User: What chemical problem does this site on ferritin from a Tissierellia bacterium pose for a nanobody?

Target: MNKELLKGLVEQINLELQSAYIYFGMASYLEESGFAGFSHWMKVQVKEEVSHAMRIYDFLQERGEHIEMLPFEKVDVDYDSVLDVWEKSLVHEKFITASIDKLANLAFDLKDFSAMGMLQWFVDEQVEEEDHFGGAVAQLQMAEGKGSTMLMLDREFGRREG

Starting nanobody: QVQLQESGGGLVQAGGSLRLSCTTSGLTLSLYYLSWFRQAPGEEREFVGAISWSGGSTDYADSVKGRFTISRDNAKNTFYLQMNSLKTEDTAVYYCAASPFRSATLLAAYAYWGQGTQVTVSS

Predicted structure:
């Protein structure tokens, strides 16, 4: 595998695991704020981000590559509001989309078709992630922090399967 | 569209002080973790410090802890690095950066970077 592409994929494993840790910190804030449903939604996302990291890891192992493990950063557990959590989450997901797109473009330029095939799954996944997070932001914006609406959304988000 | 611009660099005597500013446009500053990095000639870019979205949490490299302070003014789309008790080892190009989260070791984690401002500390 090209060394720049390998380095980027190893870094992406770390970014996906860092994303899981970030969403776990958000879940902690949401639980302490009395919103078990919103917290559950984020804990499901934690598990999904771990599975994303494992997908890249498994691919690199199948390619016979050496995988360096990078350190994690500490995460925040204090936020301004439920809306603030999802707004920051959306910014984060857009950053991950850009990171995935950059790697996919590199794999395409290198004609590394098996890497491009693996990355295509992430390209498609990020379309769904941005739609899901963007929809959550829109609902929370419409709620305007109104207590009965927030409790209804909390229950709805708590129905997320996973 | 997104721009970060450092200012306030220059020449200063060892033991002196300098204040850097990073003016931003094209982003909602309150949604970003904001960081300073520096790069001496022939060295890799190194983390100096970071400030959380609200300013409630700061983190610094051991080499600058207690001497440097990061602050932010989200209303002015600006954040700052106050550098006190400067040493010749602090001579570098200083960069401001923004990201959805802090990273000291992974430069790819930073979505946006400034152009850099030179700080020279003379003995």
């Amino acid at each position: 595998m090209n060394k720049e592409l390998l380095k980027g994929l190893v870094e992406q494993i770390n970014l996906e695991l860092q994303s899981a840790y970030i969403y776990f910190g958000m879940a902690s804030y949401l639980e302490e704020s009395g919103f078990a449903g919103f917290s559950h939604w984020m804990k499901v996302q934690v598990k999904e981000e771990v599975s994303h990291a494992m997908r890249i890891y498994d691919f690199l192992q199948e390619r016979g590559e050496h995988i360096e493990m990078l350190p994690f950063e500490k995460v925040d557990v204090d936020y301004d509001s439920v809306l603030d959590v999802w707004e920051k989450s959306l910014v984060h997901e857009k950053f991950i989309t850009a990171s995935i797109d950059k790697l996919a473009n590199l794999a395409f330029d290198l004609k590394d078709f098996s890497a491009m095939g693996m990355l295509q799954w992430f390209v498609d996944e990020q379309v769904e992630e941005e739609d899901h997070f963007g929809g959550a932001v829109a609902q929370l914006q419409m709620a305007e922090g109104k207590g009965s609406t927030m409790l209804m959304l909390d229950r709805e988000f708590g129905r997320r399967e996973g | 569209q997104v721009q970060l611009q450092e200012s306030g660099g220059g020449l200063v005597q060892a033991g002196g002080s300098l204040r850097l500013s990073c003016t931003t446009s094209g982003l909602t500053l309150s949604l970003y973790y904001l960081s300073w990095f520096r790069q001496a000639p022939g060295e890799e870019r190194e983390f100096v410090g970071a400030i959380s979205w609200s300013g409630g949490s700061t983190d610094y490299a051991d080499s600058v802890k207690g001497r440097f302070t990061i602050s932010r003014d989200n209303a002015k789309n600006t954040f700052y690095l106050q550098m006190n008790s400067l040493k010749t080892e602090d001579t570098a190009v200083y960069y401001c950066a923004a990201s959805p989260f802090r990273s000291a070791t992974l430069l790819a984690a930073y979505a946006y970077w400034g152009q850099g401002t030179q700080v020279t500390v003379s003995s």

Reply: It mixes greasy and charged surface. The target's helices present Leu15, Ile22, Val91 and Phe95 among polar residues such as Lys88, while a loop carries acidic Glu73 and Asp76. A binder must cover the hydrophobic groups without burying charges unpaired. Every structure and binding outcome here is computed, not measured. Numbering is sequential along each chain, not by an antibody scheme.

User: The binder's Tyr32, in CDR1, rests on the target's Val91. Is Tyr32Val a predicted improvement in binding?

Reply: No, a regression. Valine meets the target's Phe95 instead, and CDR3 contacts rearrange, with the binder's Ala104 losing its backbone hydrogen bond to the target's Glu73. Tyrosine's bulk may help position the neighboring loop.

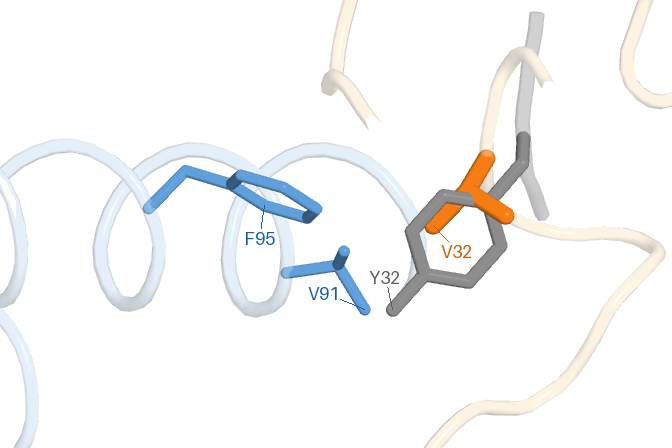
Tyr32Val near Val91 and Phe95, with the old side chain gray, the new one orange and target residues blue. The close-ups each come from a single predicted structure, whose polar contacts are dashed; the text goes by what most predictions agree on, which may be fewer bonds.

User: Tighter or looser after Tyr32His, at that same Val91 contact?

Reply: Looser, by prediction. Histidine still reaches the target's Val91, so the contacts leave this unexplained. Both replacements may lack tyrosine's broad surface.

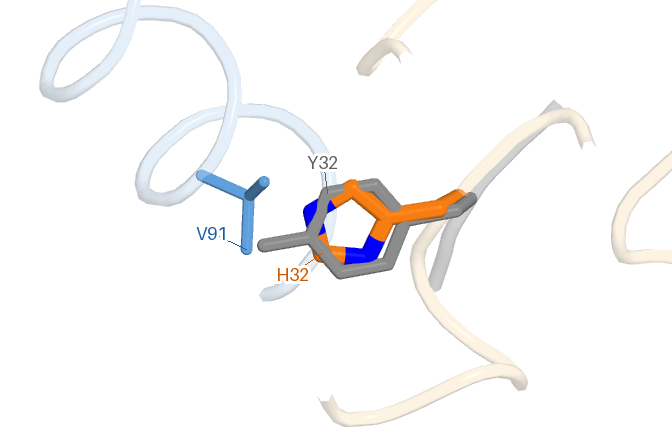
Tyr32His beside the target's Val91.

User: The binder's Leu106, in CDR3, lies against the target's Glu11 and Leu15. Does Leu106Ile bind more tightly than the working design?

Reply: No, less tightly in the model. Isoleucine only grazes the target's Asn14, Pro71 and Glu73. Branching next to the backbone probably fits poorly here.

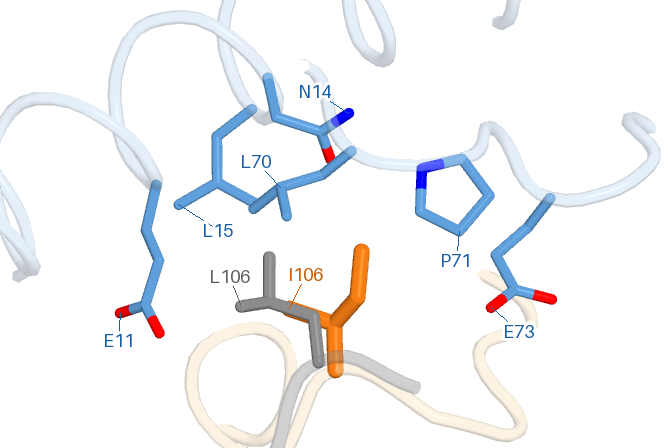
Leu106Ile with the target's Glu11, Asn14, Leu15 and Glu73.

User: The binder's Pro100, in CDR3, sits against the target's Val91, His92 and Phe95. Is Pro100Leu an improvement?

Reply: No, a large predicted regression. The model cannot place this design reliably, so its contacts are unknown. Proline's compact, rigid ring may shape the loop for this patch.

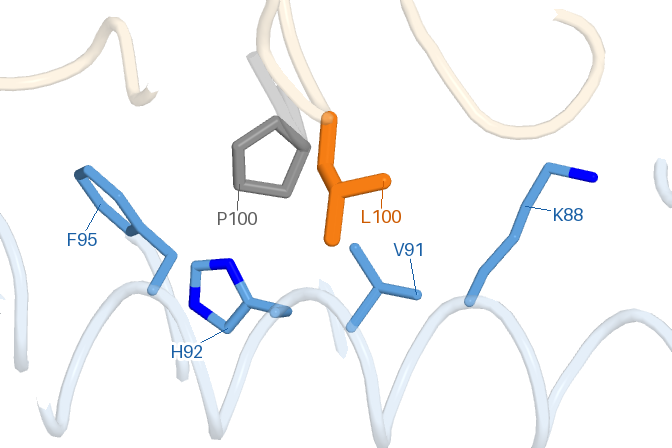
Pro100Leu with the target's Lys88, Val91, His92 and Phe95.

User: The binder's Ser52, in CDR2, has no lasting target contact. Tighter or looser after Ser52His?

Reply: Looser, as computed. Histidine meets and hydrogen bonds to the target's Asp76, and the binder's Ser103 bonds to the target's Glu73, but Leu106 leaves the target's Glu11. Accommodating the ring may cost more than those bonds return.

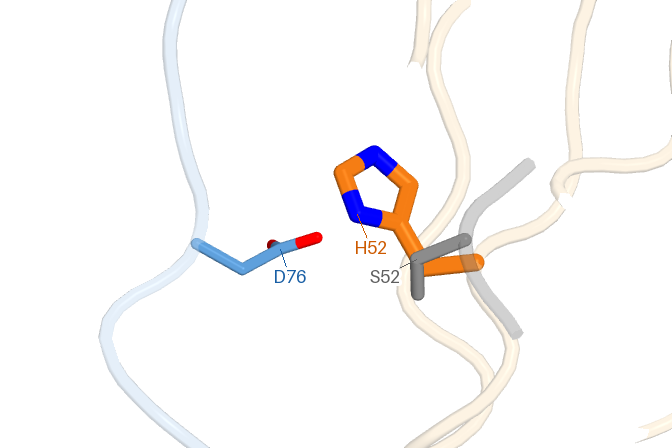
Ser52His beside the target's Asp76.

User: The binder's Ala109, in CDR3, brushes the target's Leu15 and Phe95. Does Ala109Val bind more tightly?

Reply: No, much less tightly, by prediction. Valine presses against both, but the binder's Phe101 loses the target's Phe95, and Trp53 loses the target's Asp76. Added bulk seems to wedge other contacts apart.

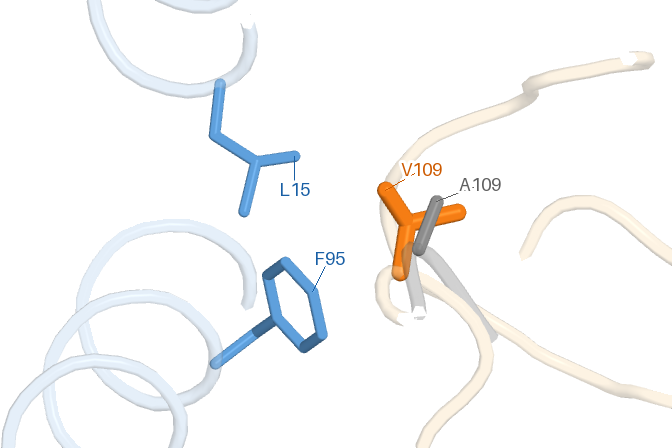
Ala109Val with the target's Leu15 and Phe95.

User: The binder's Trp53, in CDR2, contacts the target's Asp76, Tyr79 and Lys88. Is Trp53Tyr an improvement?

Reply: Yes, a predicted improvement, and it becomes the working design. Tyrosine retains only Lys88. The smaller aromatic may lie more comfortably along lysine's hydrocarbon stem, though the contacts alone don't explain the gain.

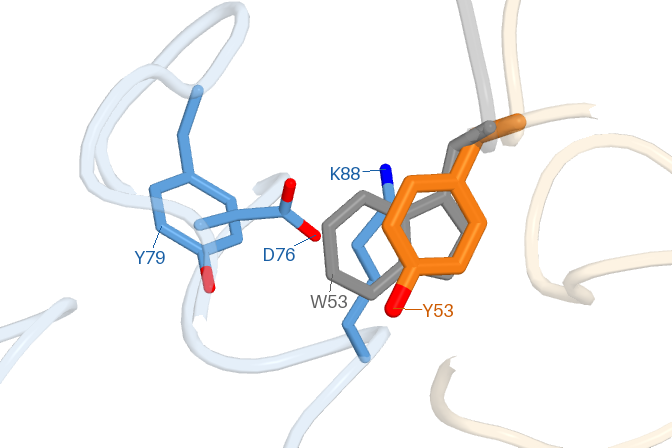
Trp53Tyr with the target's Asp76, Tyr79 and Lys88.

User: Tighter or looser after Ala109Gly, where the binder's alanine skims the target's Leu15 and Phe95?

Reply: Tighter in the model, so it carries forward. Glycine still skims both. The binder's Ala108 gains the target's Glu11, while Leu106 leaves Glu11 and Leu15, and Ser103 eases off the target's Glu73. Given valine's result, less bulk probably lets CDR3 settle.

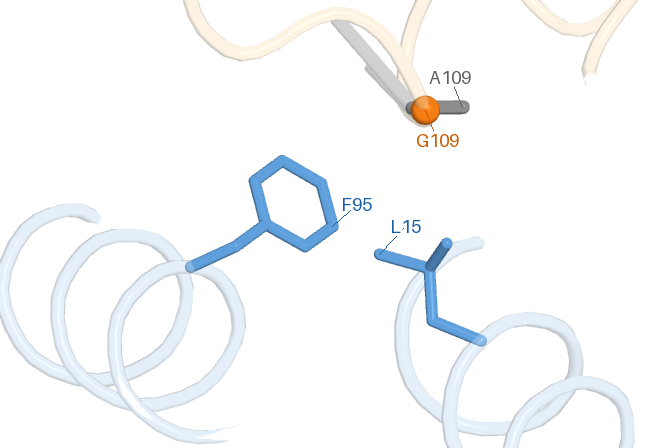
Ala109Gly with the target's Leu15 and Phe95.

User: The binder's Tyr33, in CDR1, now touches and hydrogen bonds to the target's Asp76. Does Tyr33Phe bind more tightly than the working design?

Reply: No, less tightly, as modelled. Phenylalanine hardly reaches Asp76, and the binder's Arg102 loses its salt bridge to the target's Glu73. The hydroxyl likely anchors the binder to this acidic loop.

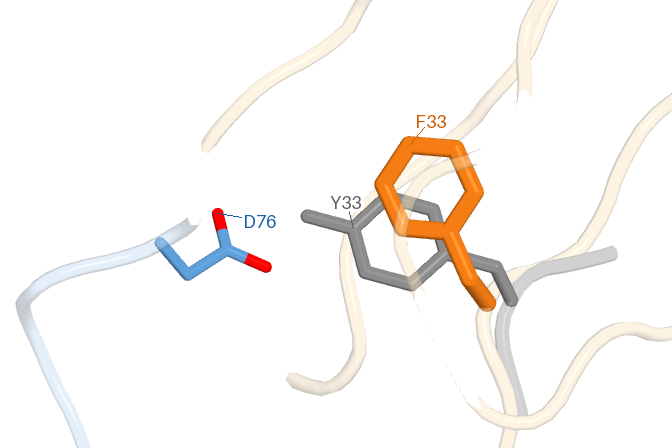
Tyr33Phe beside the target's Asp76.

User: The binder's Leu106 now rests on the target's Glu73, with a backbone hydrogen bond to it. Is Leu106Tyr an improvement?

Reply: No; predicted binding is neither better nor worse, and leucine stays. Tyrosine hydrogen bonds to the target's Asn14 and contacts its Leu15 and Glu73. The binder's Leu31 gains the target's Glu87, while Ala108 loses the target's Glu11. These exchanges apparently balance.

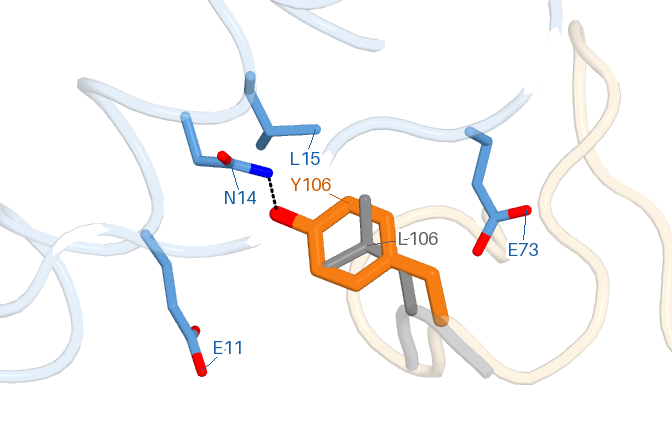
Leu106Tyr with the target's Glu11, Asn14, Leu15 and Glu73.

User: The binder's Ser30, in CDR1, only grazes the target's Lys88. Tighter or looser after Ser30Asp?

Reply: Looser, by prediction. Aspartate stays just as marginal and forms no salt bridge. The contacts offer no explanation, though extra negative charge may suit this largely acidic site poorly.

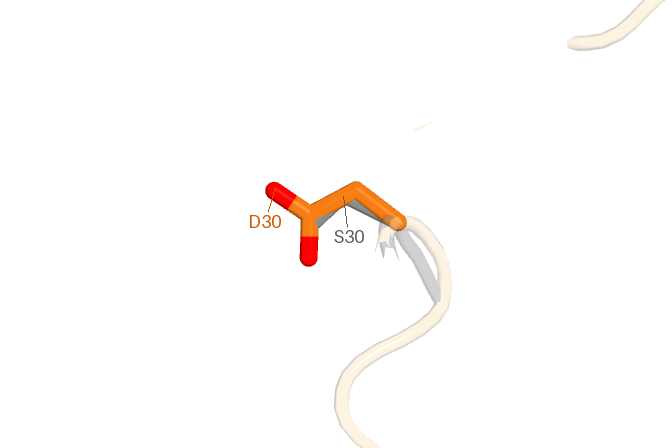
Ser30Asp, with no target residue close enough to be drawn.

User: The binder's Leu31, in CDR1, lies against the target's Lys88 and Val91. Does Leu31Ile bind more tightly?

Reply: No, far less tightly in the model. Isoleucine keeps Val91 but not Lys88, and the binder's Tyr33 loses its hold on the target's Asp76. The shifted branch may displace CDR1.

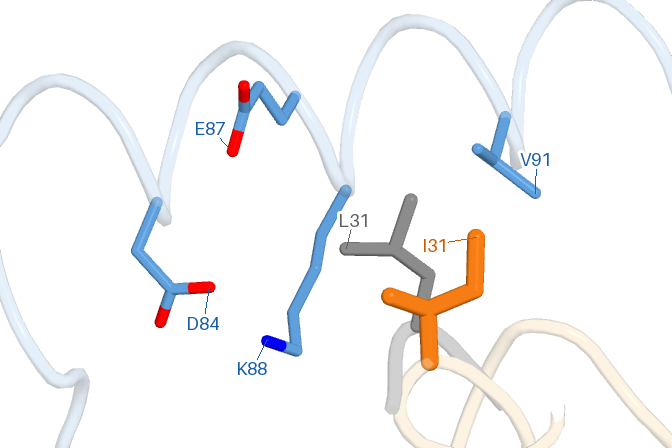
Leu31Ile with the target's Asp84, Glu87, Lys88 and Val91.

User: The binder's Ser103, in CDR3, lightly touches the target's Glu73. Is Ser103Lys an improvement?

Reply: No, a large computed regression. Lysine forms no salt bridge with Glu73, and the binder shifts. Its Thr105 and Tyr110 gain contacts, but Ala108 and Ala111 lose the target's Glu11 and Phe95, respectively. A long side chain probably doesn't fit.

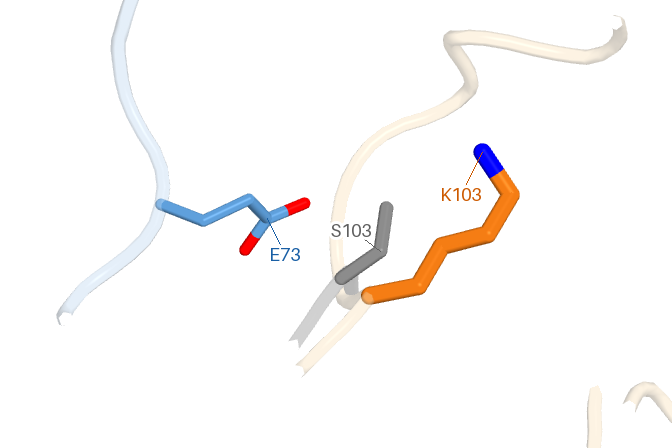
Ser103Lys beside the target's Glu73.

User: Tighter or looser after Ser103Ala, at that same light contact with Glu73?

Reply: Tighter, by prediction, and it joins the working design. Alanine touches the target's Glu73 just as lightly, so the contacts don't show why. A small side chain with no polar group to satisfy may sit more easily.

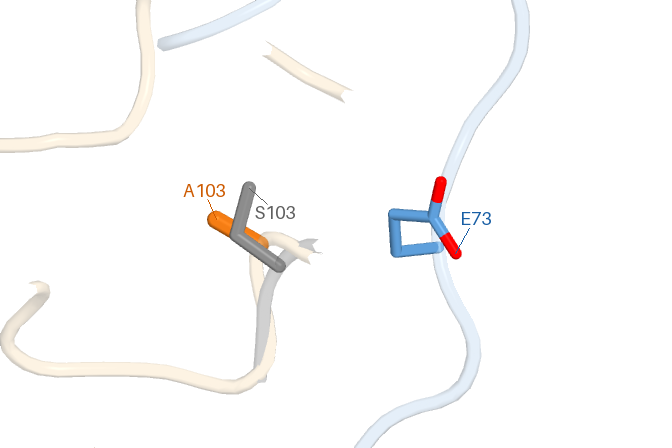
Ser103Ala beside the target's Glu73.

User: The binder's Tyr53 rests on the target's Lys88. Does Tyr53Gln bind more tightly than the working design?

Reply: No, much less tightly, as computed. Glutamine still meets Lys88, but the binder's Tyr33 loses its contact and hydrogen bond with the target's Asp76. An aromatic at 53 may brace that interaction.

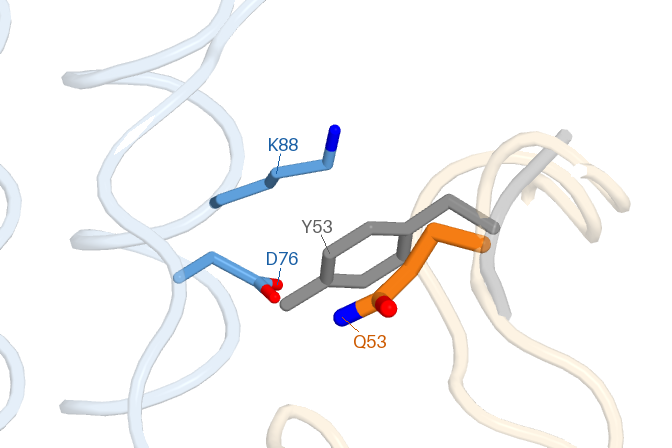
Tyr53Gln with the target's Asp76 and Lys88.

User: Which design is best overall?

Reply: The one combining Trp53Tyr, Ala109Gly and Ser103Ala. Its predicted binding is far better than the start's, and its interface is modelled with confidence.

Final nanobody: QVQLQESGGGLVQAGGSLRLSCTTSGLTLSLYYLSWFRQAPGEEREFVGAISYSGGSTDYADSVKGRFTISRDNAKNTFYLQMNSLKTEDTAVYYCAASPFRAATLLAGYAYWGQGTQVTVSS

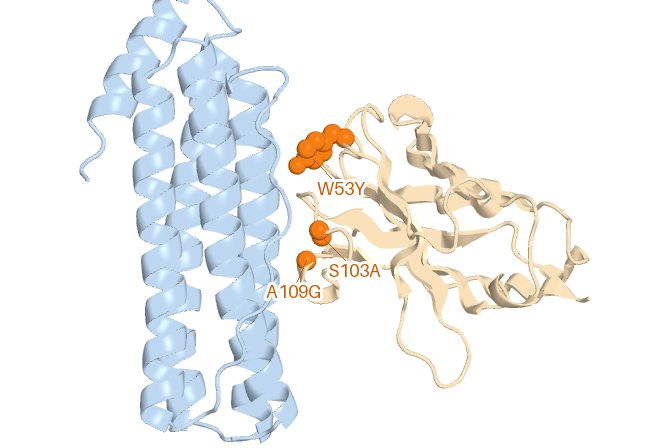
The whole final complex, target pale blue and binder pale orange, with side chains that differ from the start as orange spheres.

User: What does this target want from a binder?

Reply: The predictions favor closely fitted hydrophobic cover on the helices: the binder's Leu31 and Tyr32 on the target's Val91, Tyr53 on its Lys88, and Pro100 across its Val91, His92 and Phe95. The binder's Phe101 and Ala111 extend that cover, though neither is varied here. At the acidic loop, the models pair the binder's Tyr33 hydroxyl with the target's Asp76, and Arg102, also unvaried, with the target's Glu73.

They favor minimal side chains at binder positions 103 and 109, alanine and glycine respectively, and accept leucine or tyrosine at 106. They disfavor isoleucine at 31 or 106, replacing Pro100 with leucine, smaller residues at 32, glutamine at 53, extra bulk at 52 or 109, and charges added at 30 or 103 merely because an opposite charge lies nearby.